The target is the molybdopterin synthase subunit MoaE from Methanothrix.

Target sequence: MISDSEIDLEEILGRSINPDYGAVVAFIGVVRADPGVLGMEVEAYDEAALEELKRIKEEAIARFGLSFVDVVHRKGRLLLGEVIVAVVCASSHRKEAFQACEYVIDELKRRVPMWKKELTEEGGRWVKGDA

Starting binder sequence: SEDRAEREERMLESILEGADDEVLLGLAFWLIQAHEFEDDPEVRKFFADYIRKALEKISPEKRREFLENTEVVEDPDSGEPTYRIKR

Every structure and binding outcome described here is a computed prediction, and none has been measured in the laboratory.

## Mutant 1: R4L/L25E/F29W/A34S

Applied to the starting binder, R4L/L25E/F29W/A34S is predicted to be harmful. Originally the binder's Leu25 and Phe29, on helix 2, rest against target Trp126, while its Ala34 grazes target Arg110. Its Arg4 lies against target Arg111 despite their like charges.

The mutant cannot be placed reliably on the target, so its new contacts are unknown. Putting a carboxylate where leucine covered an indole ring is a plausible cost, but the four replacements cannot be separated. The starting design remains the current lead.

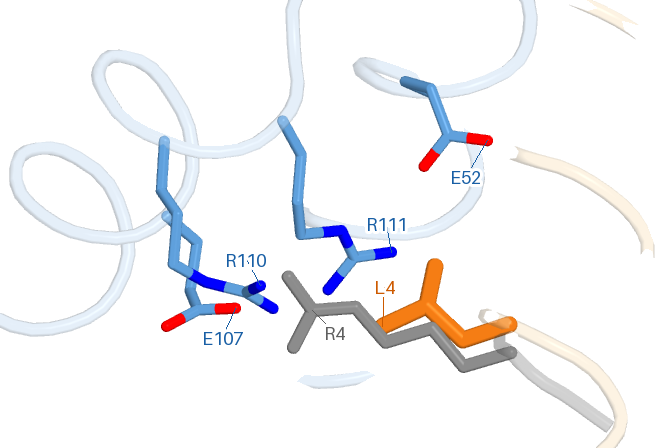
R4L near target Glu107, Arg110 and Arg111, with the old side chain in gray, the new one in orange and target residues in blue. In every panel, a dashed line is a polar contact in that particular model; the text follows the consensus of the predictions, so the two can differ.

## Mutant 2: E8A/S14K

The helix 1 mutant E8A/S14K is expected to be a stronger binder. Binder Ser14 only brushes target Tyr45, whereas the longer, positive Lys14 forms a salt bridge with target Glu47. Ala8 gives up the marginal contact of Glu8 with target Arg111, and binder Arg4 also disengages from that arginine. Both the new charge pair and the reduced repulsion may contribute. This mutant becomes the current lead.

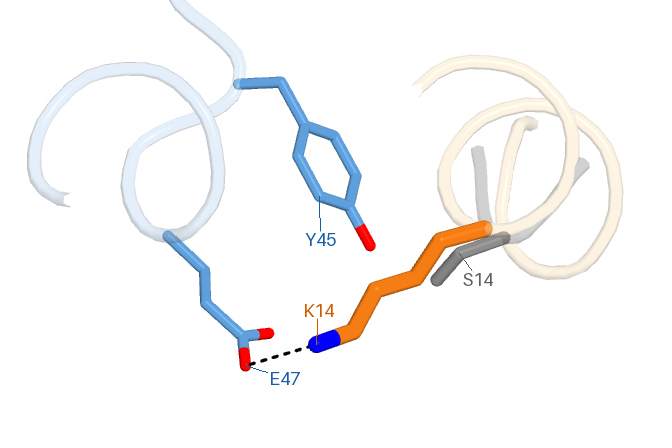
S14K beside target Tyr45 and Glu47.

## Mutant 3: R7Y/F29L

R7Y/F29L is predicted to be very harmful. In the current lead, Arg7 forms a salt bridge with target Glu52 and lies along target Arg55, and Phe29 meets target Trp126. No dependable complex emerges for the mutant. Tyrosine cannot supply the charge for that bridge, and leucine offers the indole no aromatic partner, so either loss could matter. Neither replacement is kept.

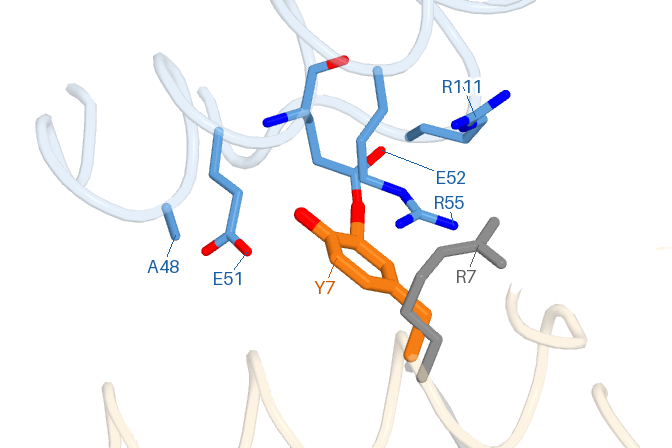
R7Y with target Glu52, Arg55 and Arg111.

## Mutant 4: G26F/F37R

With G26F/F37R, the design is expected to be a much weaker binder, and the current lead stands. Binder Gly26 sits at the edge of contact with target Trp115 and Trp126, and binder Phe37 leans on target Lys109. The mutant's position on the target is uncertain. A phenyl ring may not fit the space beside the tryptophans, and Arg37 would bring positive charge to an already basic stretch of target helix.

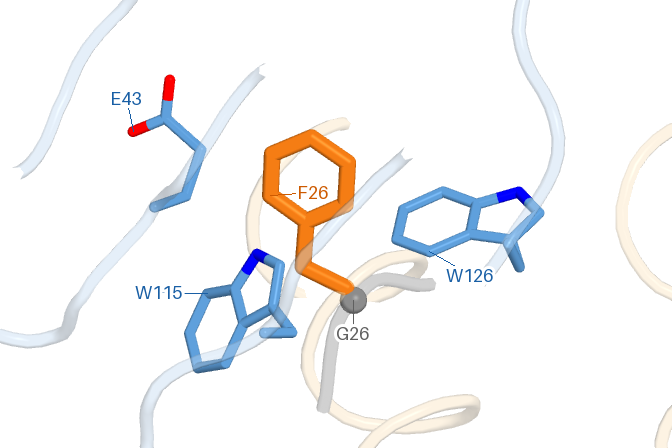
G26F with target Glu43, Trp115 and Trp126.

## Mutant 5: Q33N/R87Q

Q33N/R87Q is predicted to be harmless, but brings no gain. Binder Gln33 hydrogen-bonds to the target backbone at Lys109 and Gly129. Asparagine, shorter by a methylene, keeps only the bond to Gly129, which suggests that the link to Lys109 is dispensable. At the binder's C-terminus, Arg87 has no lasting contact and Gln87 just reaches target Lys128. The pair is not adopted.

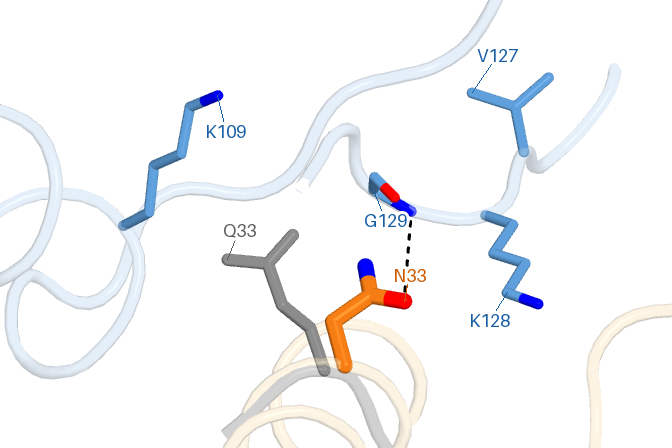
Q33N among target Lys109, Lys128 and Gly129.

## Mutant 6: E17R/G18K/L67E

Together, the replacements E17R/G18K/L67E are predicted to be helpful, and all three enter the current lead. Direct contacts explain little. Binder positions 17 and 67 have no steady partner on the target before or after, and Lys18, replacing an uninvolved glycine, only skims target Tyr45 and Glu47. More positive charge on helix 1 may suit the nearby target glutamate, and lysine favors a helix more than glycine does.

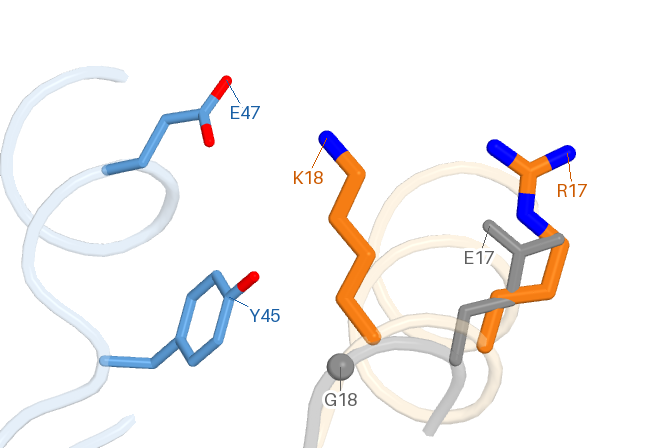
G18K and E17R with target Tyr45 and Glu47.

## Mutant 7: Q33N/F46V

The mutant Q33N/F46V is expected to be a stronger binder and takes over as the current lead. Binder Asn33 again keeps the backbone hydrogen bond to target Gly129 and loses the one to Lys109, but now also rests on target Lys128. Position 46, on binder helix 3, makes no steady target contact as either residue.

Elsewhere, binder Ile15 gains contact with target Ala48 and Pro113, and binder Phe37 with target Asp106, while the salt bridge from binder Lys14 disappears. Since Q33N brought no gain alongside R87Q, the smaller Val46 may help the helices settle differently, although the background has also changed.

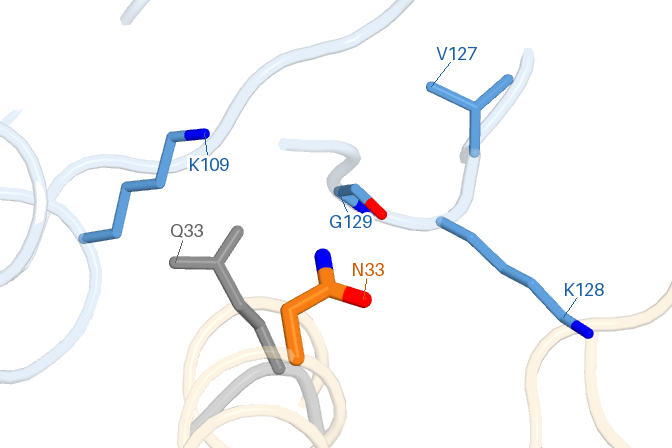
Q33N with target Lys109, Val127, Lys128 and Gly129.

## Mutant 8: I15L/L25A

I15L/L25A is predicted to be strongly harmful and is discarded. Binder Leu15 retains the contacts of Ile15 with target Tyr45 and Pro113 but loses Ala48. Ala25 hardly reaches target Trp126, which Leu25 covered. Farther along helix 2, binder Phe37 parts from target Asp106, Lys109 and Arg110. Poorer nonpolar fit at the replaced sites thus appears to loosen the interface some distance away.

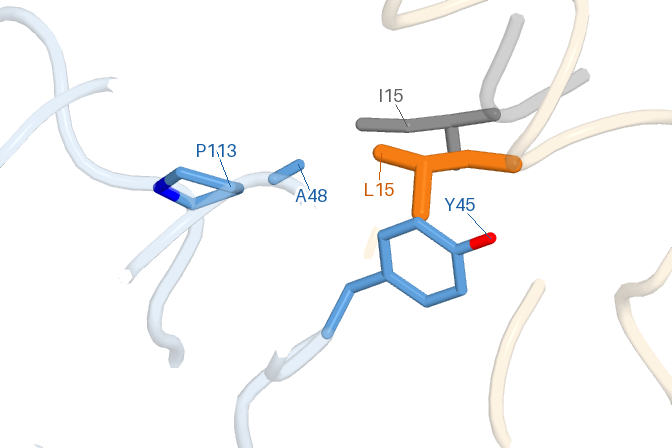
I15L beside target Tyr45, Ala48 and Pro113.

## Mutant 9: N33E/N69S

The pair N33E/N69S is predicted to be neutral. Like Asn33, binder Glu33 lies against target Lys128 and hydrogen-bonds to the backbone of Gly129. On helix 4, Ser69 preserves the contact of Asn69 with target Trp126, and binder Trp30 adds one with target Arg110. Both replaced sites seem to accept more than one polar side chain. The current lead is unchanged.

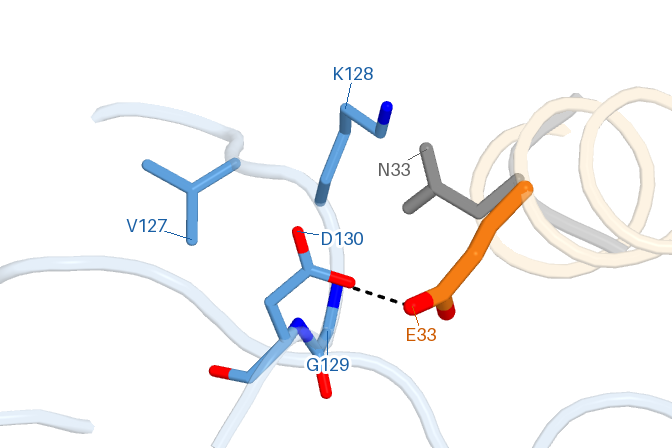
N33E along the target segment from Val127 to Asp130.

## Mutant 10: R4L/N69E

R4L/N69E is expected to give a weaker binder. Leu4 removes the repulsion between binder Arg4 and target Arg110 but finds no steady contact of its own. Glu69 stays against target Trp126 and adds a hydrogen bond to its backbone.

However, binder Arg7 loses its salt bridge to target Glu52, and binder Phe37 trades target Asp106 and Lys109 for Gly129 and Asp130. These indirect changes may outweigh the local gains. The mutant is set aside.

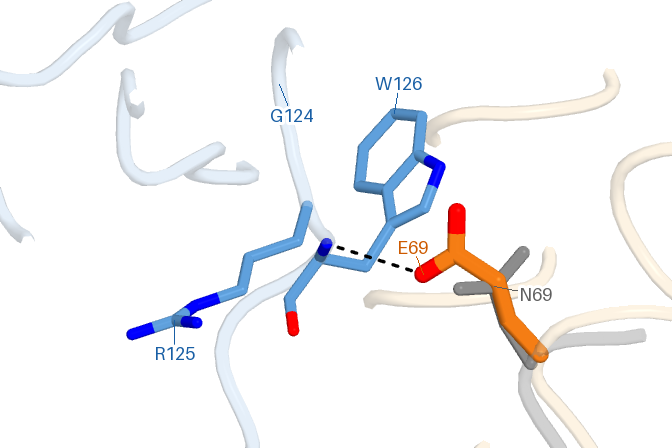
N69E next to target Gly124, Arg125 and Trp126.

## Mutant 11: R7F/I15R/F37Y

The triple mutant R7F/I15R/F37Y is expected to be a far weaker binder and is not retained. With no credible model of its complex, only the old contacts offer clues. Phe7 cannot reproduce the salt bridge from binder Arg7 to target Glu52. Arg15 puts a charge where isoleucine fits against target Tyr45, Ala48 and Pro113, and Tyr37 adds a hydroxyl to the ring that meets target Asp106, Lys109 and Arg110. Any of these could contribute.

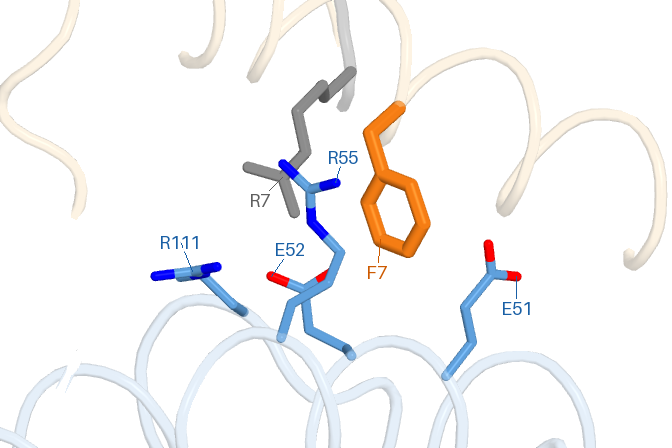
R7F near target Glu51, Glu52, Arg55 and Arg111.

## Mutant 12: L27I/R87Q

L27I/R87Q is predicted to be helpful. Binder Leu27 makes only glancing contact with target Trp115, whereas the β-branched Ile27 sits against it. Gln87 settles on target Lys128, where Arg87 had no steady partner, perhaps because a neutral amide approaches lysine more easily. The credit cannot be divided, and both replacements join the current lead.

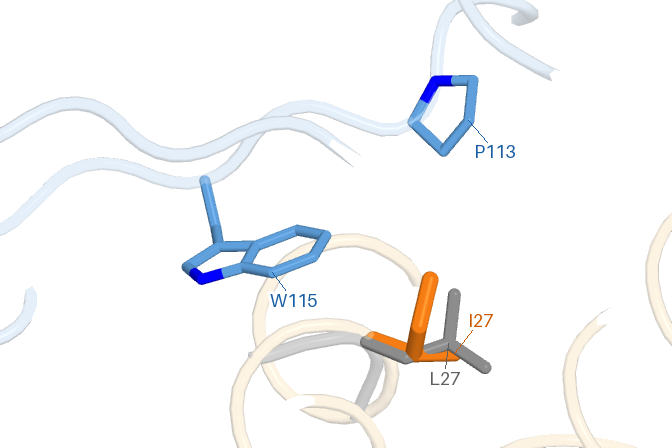
L27I beside target Pro113 and Trp115.

## Mutant 13: I27L/L31M

With I27L/L31M, predicted binding is about the same. Restoring leucine at binder position 27 leaves only light contact with target Pro113 and Trp115, and neither Leu31 nor Met31 engages the target. Unless methionine compensates indirectly, the closer fit of Ile27 is worth little by itself, a reason for caution in assigning it the previous gain. The current lead keeps Ile27 and Leu31.

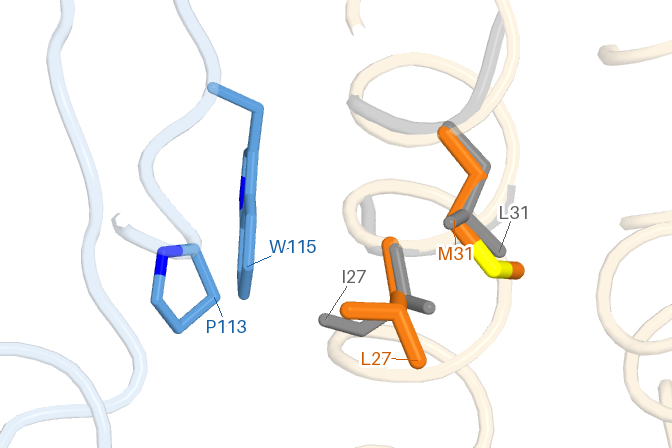
I27L and L31M with target Pro113 and Trp115.

## Mutant 14: E2R/F47Y/A48L/V72P

Carrying E2R/F47Y/A48L/V72P, the design is expected to be a stronger binder. Phe47, on binder helix 3, scarcely meets target Arg110, but Tyr47, with its added hydroxyl, hydrogen-bonds to that residue's backbone. Binder positions 2, 48 and 72 have no stable target contact in either form. The new bond is the most visible explanation, though the other replacements may act through the binder's fold. All four are carried forward.

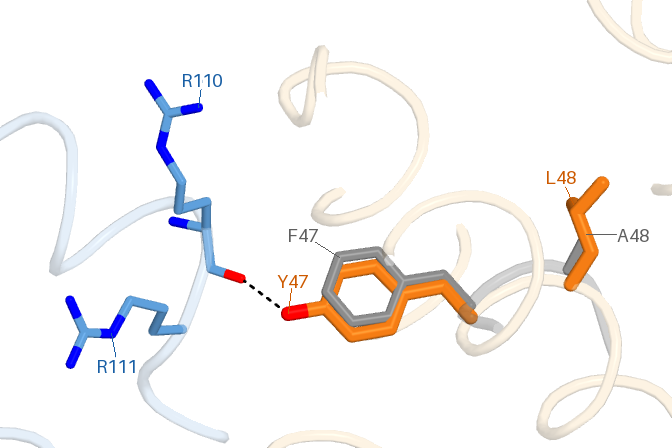
F47Y and A48L with target Arg110 and Arg111.

## Mutant 15: G26Y/I85D

G26Y/I85D is predicted to be very harmful and is dropped. Binder Tyr26 engages target Trp115 and Trp126 more fully than glycine does, but its neighbors lose their hold: Leu25 leaves Trp126, and Ile27 and Trp30 leave Trp115. A ring here may prop helix 2 away from the target, which would also fit the outcome of G26F/F37R.

On binder strand 2, Asp85 keeps the contact of Ile85 with target Lys128 but loses the nonpolar Val127, another possible cost.

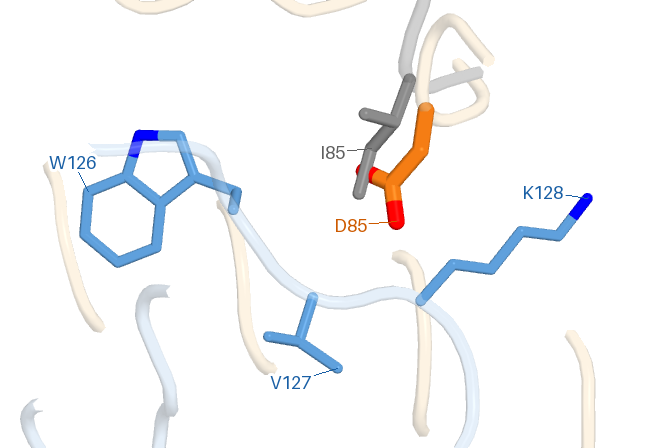
I85D alongside target Trp126, Val127 and Lys128.

## Mutant 16: V23Y/I27L

The V23Y/I27L mutant is expected to be a weaker binder. Binder Val23 rests on target Tyr45, whereas Tyr23 lies against target Trp115 and hydrogen-bonds to Glu43. Binder Lys18 also gains a salt bridge with target Glu47.

Against these gains, binder Leu27 only grazes Trp115 and binder Trp30 loses it. Because I27L was tolerated alongside L31M, suspicion falls on the tyrosine, which may compete for the indole surface. The current lead stays as it is.

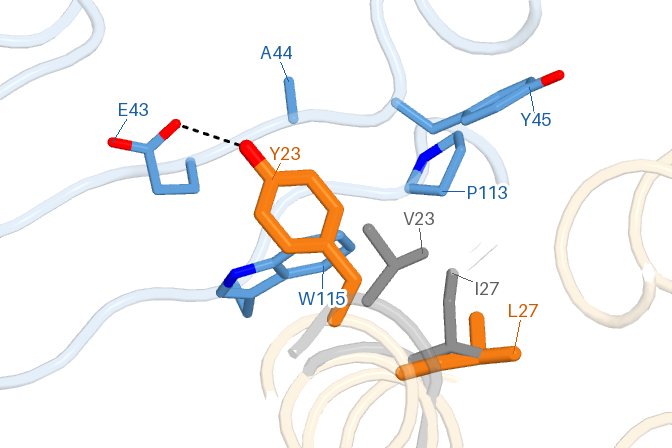
V23Y and I27L with target Glu43, Tyr45, Pro113 and Trp115.

## Mutant 17: I27R/E38D

I27R/E38D is predicted to be severely harmful. In the current lead, Ile27 contacts target Trp115, and the loop residue Glu38 forms a salt bridge with target Arg110. The mutant has no well-defined bound arrangement. Arginine may be too long and polar for a site that accepts isoleucine or leucine, and aspartate may be too short to keep the bridge. Neither is adopted.

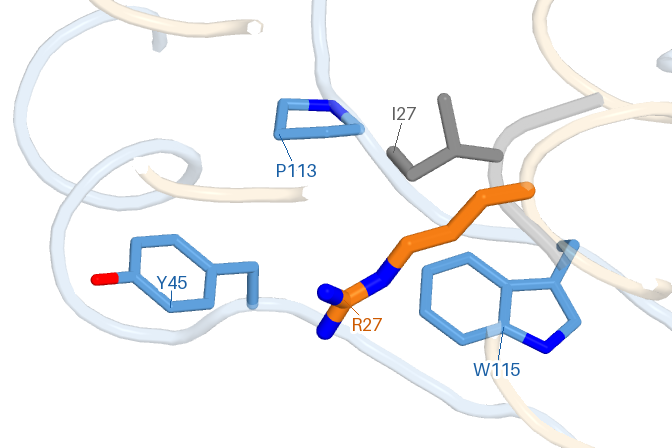
I27R near target Tyr45, Pro113 and Trp115.

## Mutant 18: W30I/N33Q/F37Q

W30I/N33Q/F37Q is expected to make a much weaker binder and is not kept. Binder Trp30 spans the target from Arg111 to Trp115 and hydrogen-bonds to the backbone of Val112. Binder Asn33 meets target Lys128 and Gly129, and Phe37 lies across target Asp106, Lys109 and Arg110.

The mutant complex cannot be modelled with confidence. Glutamine served at position 33 in earlier leads, so losing the aromatic rings is the likelier cause. Isoleucine, in particular, has neither the broad face of an indole nor its hydrogen-bond donor.

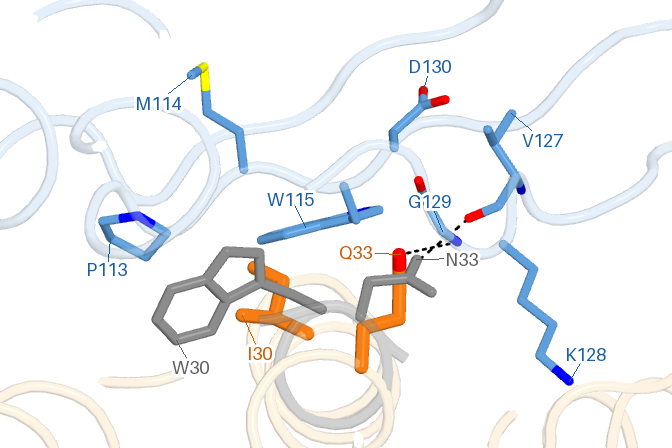
W30I and N33Q with target Pro113 to Trp115 and Val127 to Asp130.

## The resulting design

The best design overall is mutant 14, which combines E2R/E8A/S14K/E17R/G18K/L27I/Q33N/F46V/F47Y/A48L/L67E/V72P/R87Q. It is expected to be a much stronger binder than the starting design, and its interface is predicted with confidence.

Final binder sequence: SRDRAERAERMLEKILRKADDEVLLGIAFWLINAHEFEDDPEVRKVYLDYIRKALEKISPEKRREFEENTEPVEDPDSGEPTYRIKQ

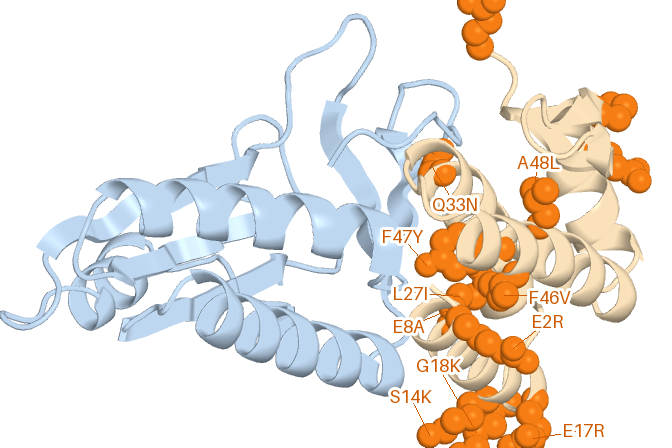
The final complex, with the target in pale blue, the binder in pale orange and side chains that differ from the start as orange spheres.

## What the predictions favor

The predictions favor a closely fitted, largely nonpolar face on binder helix 2. Trp30 lies at its center, over target Arg111 to Trp115. Leu25 and Phe29 cover target Trp126, an aliphatic residue at 27 faces target Trp115, and Phe37 meets the target helix around Lys109. Glycine at 26 appears to leave room for the target's tryptophans. Nonpolar side chains extend this face, with binder Met11 and Ile15 on target Ala48 and Pro113, Val23 on target Tyr45, and Ile85 on target Val127.

Around it, the favored design makes salt bridges from binder Arg7, Glu38 and Glu65 to target Glu52, Arg110 and Lys117, respectively. Binder Asn33 and Tyr47 hydrogen-bond to the target backbone. Positions 33 and 69 tolerate some polar variation, and added positive charge near target Glu47 accompanies predicted gains.

The predictions disfavor bulky rings at binder positions 23 and 26, charges at the nonpolar positions 15, 25, 27, 37 and 85, and loss of Arg7 or the helix 2 aromatics. Each of these lessons is inferred from replacements made in combination. Across them, a new hydrogen bond or ring contact does not appear to pay when established contacts are lost with it.